# Nanobody substitutions at the surface of SixA

The target is the phosphohistidine phosphatase SixA from Chloroflexota, or possibly one domain of that protein.

Target sequence: MELYFFRHGHAEDAQGPDFDDYARKLTDKGVERTQDAARALHKLGVKPARIYTSPRLRARQTADILSSTLGITPEARDEVNFGFNPQFIPALIHDLTNDLAVLFVGHEPDLSITVCALVGGGEIEMKKGGIARVDLLARTPLRGMLMWVLTPRVLEVVAG

The starting binder, a 121-residue nanobody (VHH): EVQLVESGGGLVQPGGSLRLSCAASGFFISRNDMSWVRQAPGKGLEWIGRIKPLGSTEYNPSLKSLVTISRDNSKNTLYLQMNSLRAEDTATYYCATHVFDVRTRRTKKYWGQGTTVTVSS

A model of the two together, with the target as the first chain:
Amino acid sequence: MELYFFRHGHAEDAQGPDFDDYARKLTDKGVERTQDAARALHKLGVKPARIYTSPRLRARQTADILSSTLGITPEARDEVNFGFNPQFIPALIHDLTNDLAVLFVGHEPDLSITVCALVGGGEIEMKKGGIARVDLLARTPLRGMLMWVLTPRVLEVVAG
Amino acid sequence: EVQLVESGGGLVQPGGSLRLSCAASGFFISRNDMSWVRQAPGKGLEWIGRIKPLGSTEYNPSLKSLVTISRDNSKNTLYLQMNSLRAEDTATYYCATHVFDVRTRRTKKYWGQGTTVTVSS
Repeated sequence: MELYFFRHGHAEDAQGPDFDDYARKLTDKGVERTQDAARALHKLGVKPARIYTSPRLRARQTADILSSTLGITPEARDEVNFGFNPQFIPALIHDLTNDLAVLFVGHEPDLSITVCALVGGGEIEMKKGGIARVDLLARTPLRGMLMWVLTPRVLEVVAG
Repeated sequence: EVQLVESGGGLVQPGGSLRLSCAASGFFISRNDMSWVRQAPGKGLEWIGRIKPLGSTEYNPSLKSLVTISRDNSKNTLYLQMNSLRAEDTATYYCATHVFDVRTRRTKKYWGQGTTVTVSS
């Protein structure tokens, strides 16, 4: 099973003391870079059977842009919000066969910590609009192999 | 189902200290910005500060030296420590948050009923 971990795109700054962070949206730059990423992932043959996203607007918008090219309607799941970790993954993939792929759209530092926990340690940097691929080796215990980490710059070049 | 219950208010002398609590249920405080707000008698709402999901805090600059926001995620409880209290700190203190409902795709703002702090000699 291929697991993809996508950090939401560039987002607007928080404003004011009573700001609803759930409503913080992508910038124009965040939208454009995510459109590039969607085209790049299509060219790379990424075909998720499911897209799970944090319920925060910046993540949902990111997932929606990716889905417009990848063809799978995203599901907002609180498990992918802040506090996401490997313990939530088994329940989200339980009903899927090992030949399928899943894409998670979420936040730092949770995504990089999750990837490193799956692969046995290390450190990776997840840029906004960047993606990591982990191929599962086992589900019990959850273990995987890091196949690649792509920055927005690389995705832009691939997109053309 | 989402509830916020403030406690710890009461009468305190000027220069004193007080710690307020906000017990949360129906959501995880570790995943949401949690805020303290107060309202003095006859006044508008005044934002005190917030604690973000990753644990960082932001404060109203005028109150920063007087207050500390903390939490215990295992008890799902938010705290406000107040020091060097003055008569002008007499107010009803509320905790507040935004919680997103994935079914309705809407954010709702939740408040507790408040706890009253009276600073008087």

The site on SixA combines loops and helices. An acidic stretch carries Asp18, Asp20 and Asp21, flanked by Pro17 and Tyr22. Pro55, Arg56 and Arg60 form a more basic region, and a further surface includes Ala76 through Phe84, along with Pro109. Numbering is sequential along each chain and follows no antibody scheme.

All structures and binding outcomes here are computed, not measured. Each step modifies the template, meaning the best design so far, and is compared with it.

## 1. T107K

Binder Thr107, in CDR3, lies against target Asp20 and hydrogen-bonds to it. All told, the T107K variant is predicted to bind more weakly, and the template stays. The variant has no reliable pose. Lysine might seem a natural partner for aspartate, but its long chain may not fit where a short threonine sits close to the target.

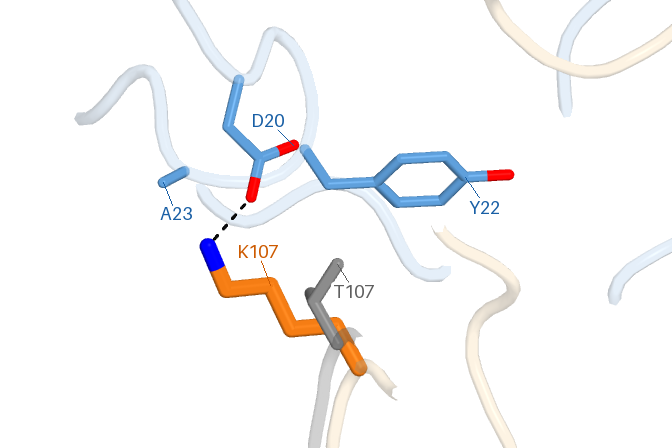
T107K is shown with the old side chain in gray, the new one in orange, and target Asp20, Tyr22 and Ala23 in blue. These views use one predicted model apiece and draw its polar contacts as dashes; the discussion ignores those that don't recur across predictions.

## 2. F100L

Binder Phe100, in CDR3, rests on target Tyr22 and Pro55. The computed verdict on F100L is detrimental, so it is dropped. The complex is too uncertain to show new contacts. Leucine keeps the hydrophobic character, but probably fits these two target rings less well than a flat aromatic side chain.

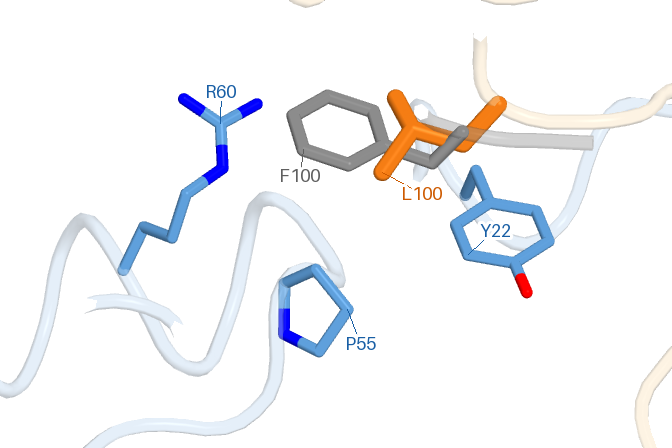
A close-up shows F100L with target Tyr22, Pro55 and Arg60.

## 3. R31K/P53T

Binder Arg31, in CDR1, forms a salt bridge with target Asp78, hydrogen-bonds to that residue's backbone and leans on Phe82, while its own backbone bonds to target Arg56. Binder Pro53, in CDR2, also meets Phe82. Checked in silico, R31K/P53T looks like a downgrade and is not kept.

No dependable pose emerges. Lysine retains the charge without arginine's broad hydrogen-bonding group, and threonine lacks proline's rigid ring. Either loss could be responsible.

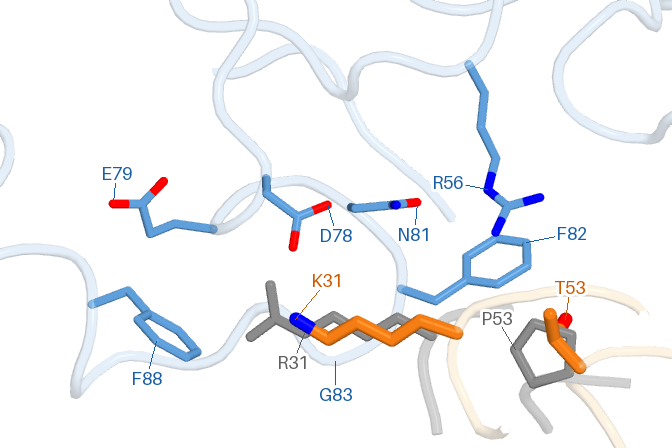
R31K/P53T appears with target residues including Arg56, Asp78 and Phe82.

## 4. H98D/R105E

In CDR3, binder His98 touches target Asp20, and binder Arg105 sits near the like charge of target Arg60. Scoring H98D/R105E suggests poorer predicted binding, so the template is unchanged.

The variant cannot be placed with confidence. Glutamate at 105 could relieve repulsion, but aspartate at 98 would bring negative charge to the acidic stretch. That cost may dominate, though the pair does not separate the two effects.

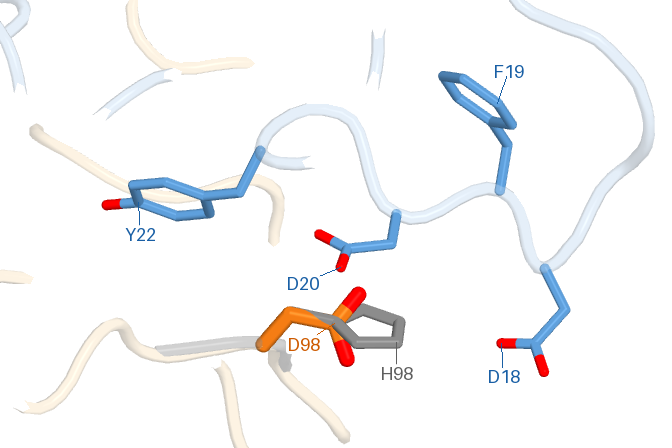
H98D is laid onto the template's pose, with target Asp18, Phe19, Asp20 and Tyr22 drawn.

## 5. R31K/K109D

Both binder residues form salt bridges, Arg31 with target Asp78 and CDR3's Lys109 with target Asp18. Following R31K/K109D, predicted binding is reduced, and neither substitution is retained. The binding geometry is unresolved. Aspartate at 109 would turn an attraction into a repulsion, and lysine at 31 may add its own penalty.

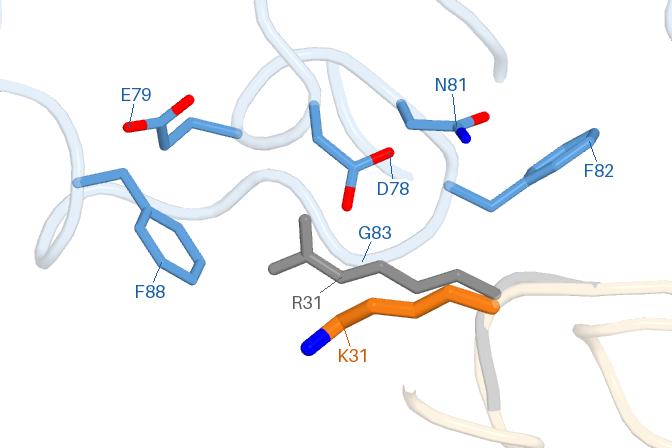
R31K is overlaid on the template's pose, with target residues including Asp78, Glu79 and Phe82.

## 6. N32S

Binder Asn32, in CDR1, sits against target Tyr22 and shares a hydrogen bond with it. Due to N32S, the modelled interaction is undermined, so asparagine stays. There is no trustworthy pose to inspect, but serine may be too short to preserve both the bond and the close fit.

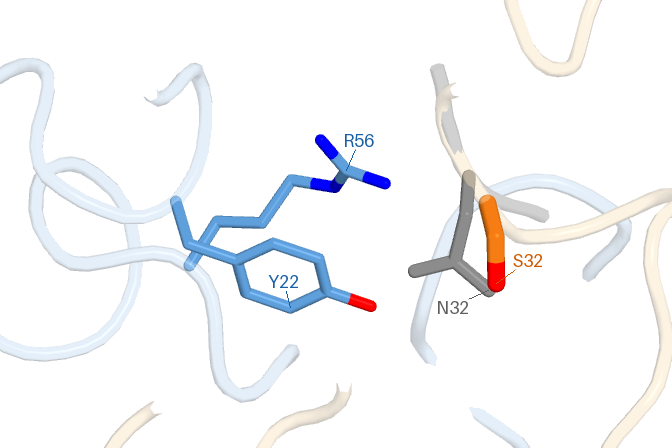
N32S is shown with target Tyr22 and Arg56.

## 7. R31F/H98Y/F100L

In the template, binder Arg31 engages target Arg56, Asp78 and Phe82. Binder His98 meets target Asp20, and binder Phe100 covers target Tyr22 and Pro55. All told, the R31F/H98Y/F100L variant is expected to bind more weakly and is set aside.

Its placement is uncertain. F100L is already unfavorable alone, and phenylalanine at 31 cannot form a salt bridge, so little can be concluded about tyrosine at 98.

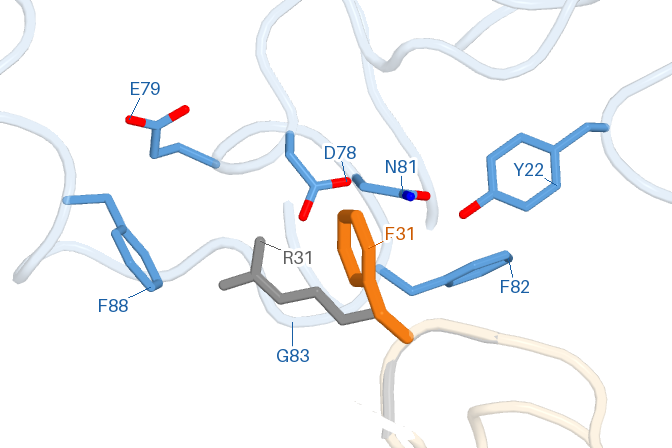
R31F is placed on the template's pose, with target residues including Tyr22, Asp78 and Phe82.

## 8. K109G

Binder Lys109 pairs with target Asp18. The computed verdict on K109G is detrimental, and the starting design remains the template. No convincing pose is available. Losing the salt bridge is the simplest explanation, although glycine may also loosen the end of CDR3.

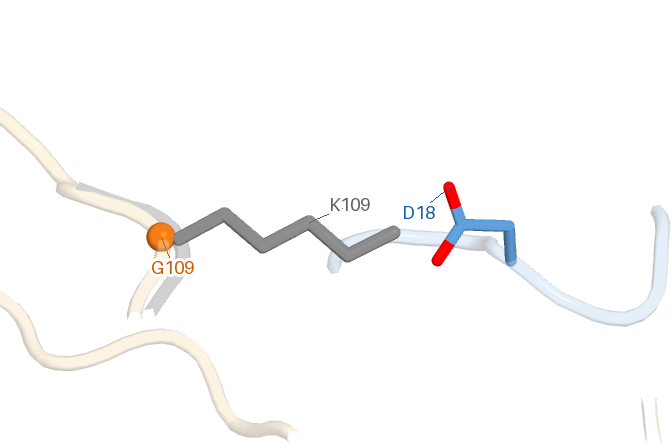
K109G is laid onto the template's pose, with target Asp18 drawn.

## 9. S30F/L54F/F100G

Binder Ser30, in CDR1, has no stable contact with the target. Binder Leu54, in CDR2, touches target Pro109, and binder Phe100 lies on target Tyr22 and Pro55. Checked in silico, S30F/L54F/F100G looks like an upgrade and becomes the template.

The new Phe30 grazes target Phe82 and Gly83, Phe54 contacts both Phe82 and Pro109, and Gly100 only brushes Tyr22. Elsewhere, the backbones of binder Asp101 and Val102 gain hydrogen bonds to target Arg60, and binder His98 reaches target Asp18. Framework Trp47 loses its hydrogen bond to the backbone of target Pro17.

Glycine may let CDR3 settle against Arg60 in a way leucine does not, or the new rings may offset the loss of Phe100. No single substitution can take the credit.

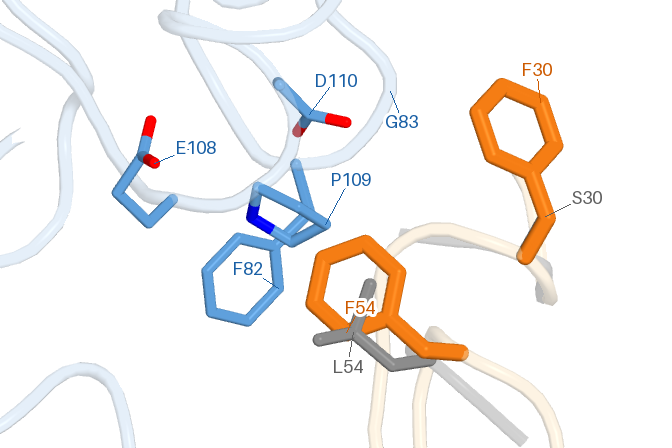
A close-up shows S30F/L54F with target residues including Phe82, Gly83 and Pro109.

## 10. V102Q/R103Q/T104D

At the CDR3 tip, binder Val102 and Thr104 hydrogen-bond through their backbones to target Arg60, which binder Arg103 touches lightly. Val102 also sits against target Ala76 and Asp78. Scoring V102Q/R103Q/T104D suggests far poorer predicted binding, and the template holds.

The variant yields no reliable complex. Backbone bonds depend on loop shape, which replacing three consecutive residues could disturb. Glutamine also puts a polar group where valine offers a compact nonpolar contact.

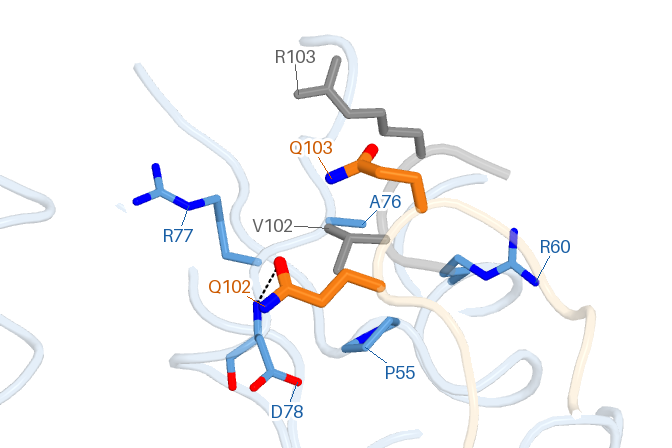
V102Q/R103Q appears with target Pro55, Arg60, Ala76, Arg77 and Asp78.

## 11. F54V

Binder Phe54 spans target Phe82 and Pro109. Following F54V, predicted binding is enhanced, and valine enters the template.

Val54 keeps only the Pro109 contact, while binder Phe30 now rests more fully on target Gly83. A smaller residue at 54 may leave Phe30 room to settle. The result also suggests that the ring at 54 is not essential to the gain in step 9.

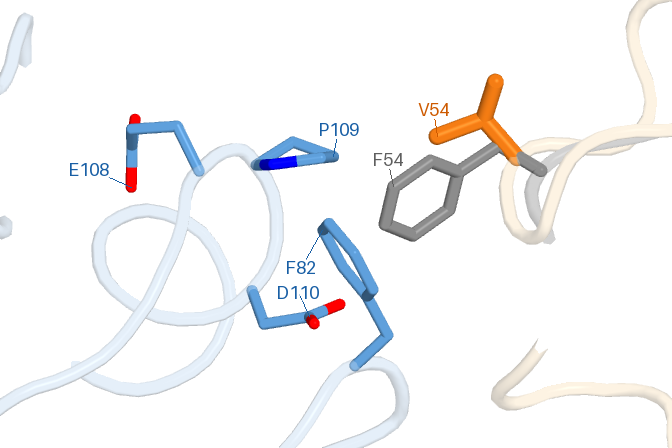
F54V is shown with target Phe82, Glu108, Pro109 and Asp110.

## 12. V102F

Binder Val102 contacts target Ala76 and Asp78, with its backbone bonded to target Arg60. Due to V102F, the modelled interaction is severely undermined, so the template keeps valine.

Phe102 lies against target Pro55 and Asp78 and retains its backbone bond, but the Ala76 contact goes, as does the bond from binder Asp101 to Arg60. The larger ring may shift this glycine-containing loop, although the contacts do not fully explain so large a drop.

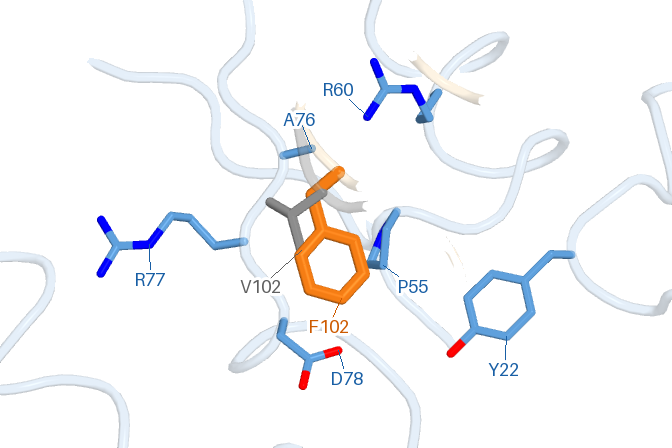
A close-up shows V102F with target residues including Pro55, Arg60, Ala76 and Asp78.

## 13. G100F/V102F

Binder Gly100 makes only glancing contact with target Tyr22, while binder Val102 engages target Arg60, Ala76 and Asp78. All told, the G100F/V102F variant is predicted to bind more strongly, and both substitutions are carried forward.

The restored Phe100 covers target Tyr22, Pro55 and Arg60, and Phe102 spreads over Pro55, Ala76, Arg77 and Asp78. Binder His98 loses its contact with target Asp18. Target Arg60 loses its backbone bond from binder Asp101 and its packing against binder Arg105.

This variant differs from that of step 12 only at position 100, so Phe100 is strongly favored over glycine when Phe102 is present. The two rings may form a continuous surface around Pro55. Whether Phe102 improves on valine beside Phe100 is not tested in isolation.

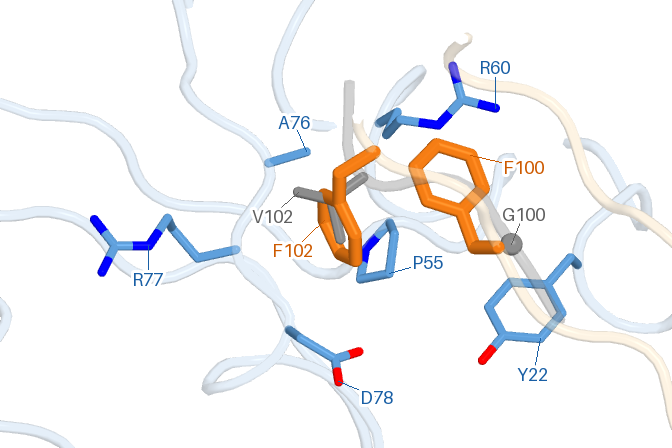
G100F/V102F appears with target Tyr22, Pro55, Arg60 and Ala76 through Asp78.

## 14. H98R/F102M

Binder His98 lies against target Asp20, and binder Phe102 covers target Pro55 and Ala76 through Asp78. The computed verdict on H98R/F102M is detrimental, and the template is retained.

Arg98 keeps the Asp20 contact and adds a salt bridge to target Asp18 and a hydrogen bond to its backbone. Met102 keeps the other contacts of the ring but no longer reaches Asp78. Lost aromatic packing may outweigh the new polar bonds, or arginine may carry its own cost in desolvation and ordering.

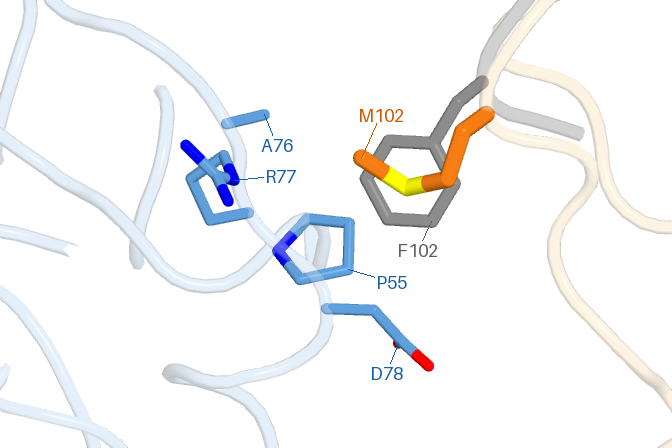
F102M is shown with target Pro55, Ala76, Arg77 and Asp78.

## 15. D33K/H98K/T107Y

Binder Asp33, in CDR1, skims target Asp21. Binder His98 touches target Asp20, and binder Thr107 now sits against both Asp20 and Tyr22. Checked in silico, D33K/H98K/T107Y looks like a major downgrade and is discarded.

No pose is secure enough to interpret. The lysines complement the acidic stretch in charge but may not suit it in shape, and tyrosine may be too bulky at 107.

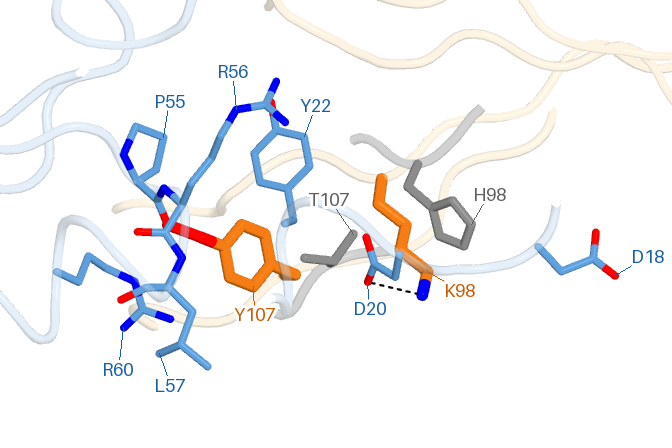
A close-up shows H98K/T107Y with target residues including Asp18, Asp20, Tyr22 and Arg60.

## What the predictions favor

The best design overall comes from step 13 and is predicted to bind far better than the start. It differs from the start by S30F/L54V/V102F.

Final sequence: EVQLVESGGGLVQPGGSLRLSCAASGFFIFRNDMSWVRQAPGKGLEWIGRIKPVGSTEYNPSLKSLVTISRDNSKNTLYLQMNSLRAEDTATYYCATHVFDFRTRRTKKYWGQGTTVTVSS

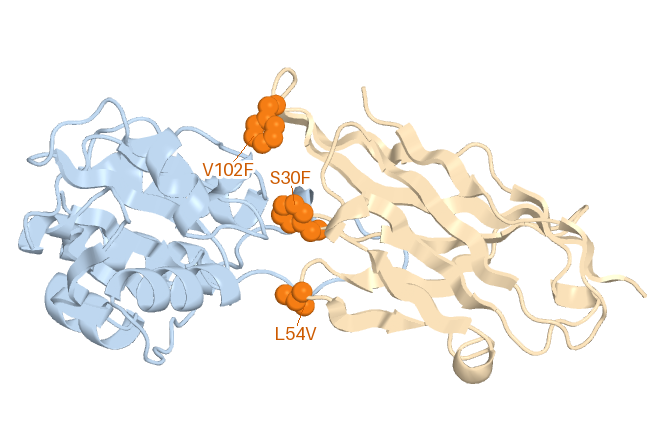
The whole final complex shows the target in pale blue and the binder in pale orange, with side chains that differ from the start as orange spheres.

The predictions favor aromatic packing around target Tyr22 and Pro55, supplied by binder Phe100 and extended toward target Asp78 by Phe102. Near target Phe82 and Gly83, the preferred combination is binder Phe30 with a compact valine at 54.

Around these rings, single substitutions support keeping binder Asn32 for target Tyr22, the small Thr107 for Asp20, and the positive Lys109 for Asp18. Binder Arg31, paired with target Asp78, also appears worth keeping, as do binder Pro53 and His98, though these are changed only in combinations. Binder Trp47 and Arg50 hold target Pro17 and remain untested.

The predictions disfavor leucine at 100, phenylalanine at 102 alongside glycine at 100, long or bulky residues at 107, and loss of the positive charge at 109. No variant that adds positive charge near the acidic stretch improves on its template, so side-chain fit appears to matter there at least as much as charge.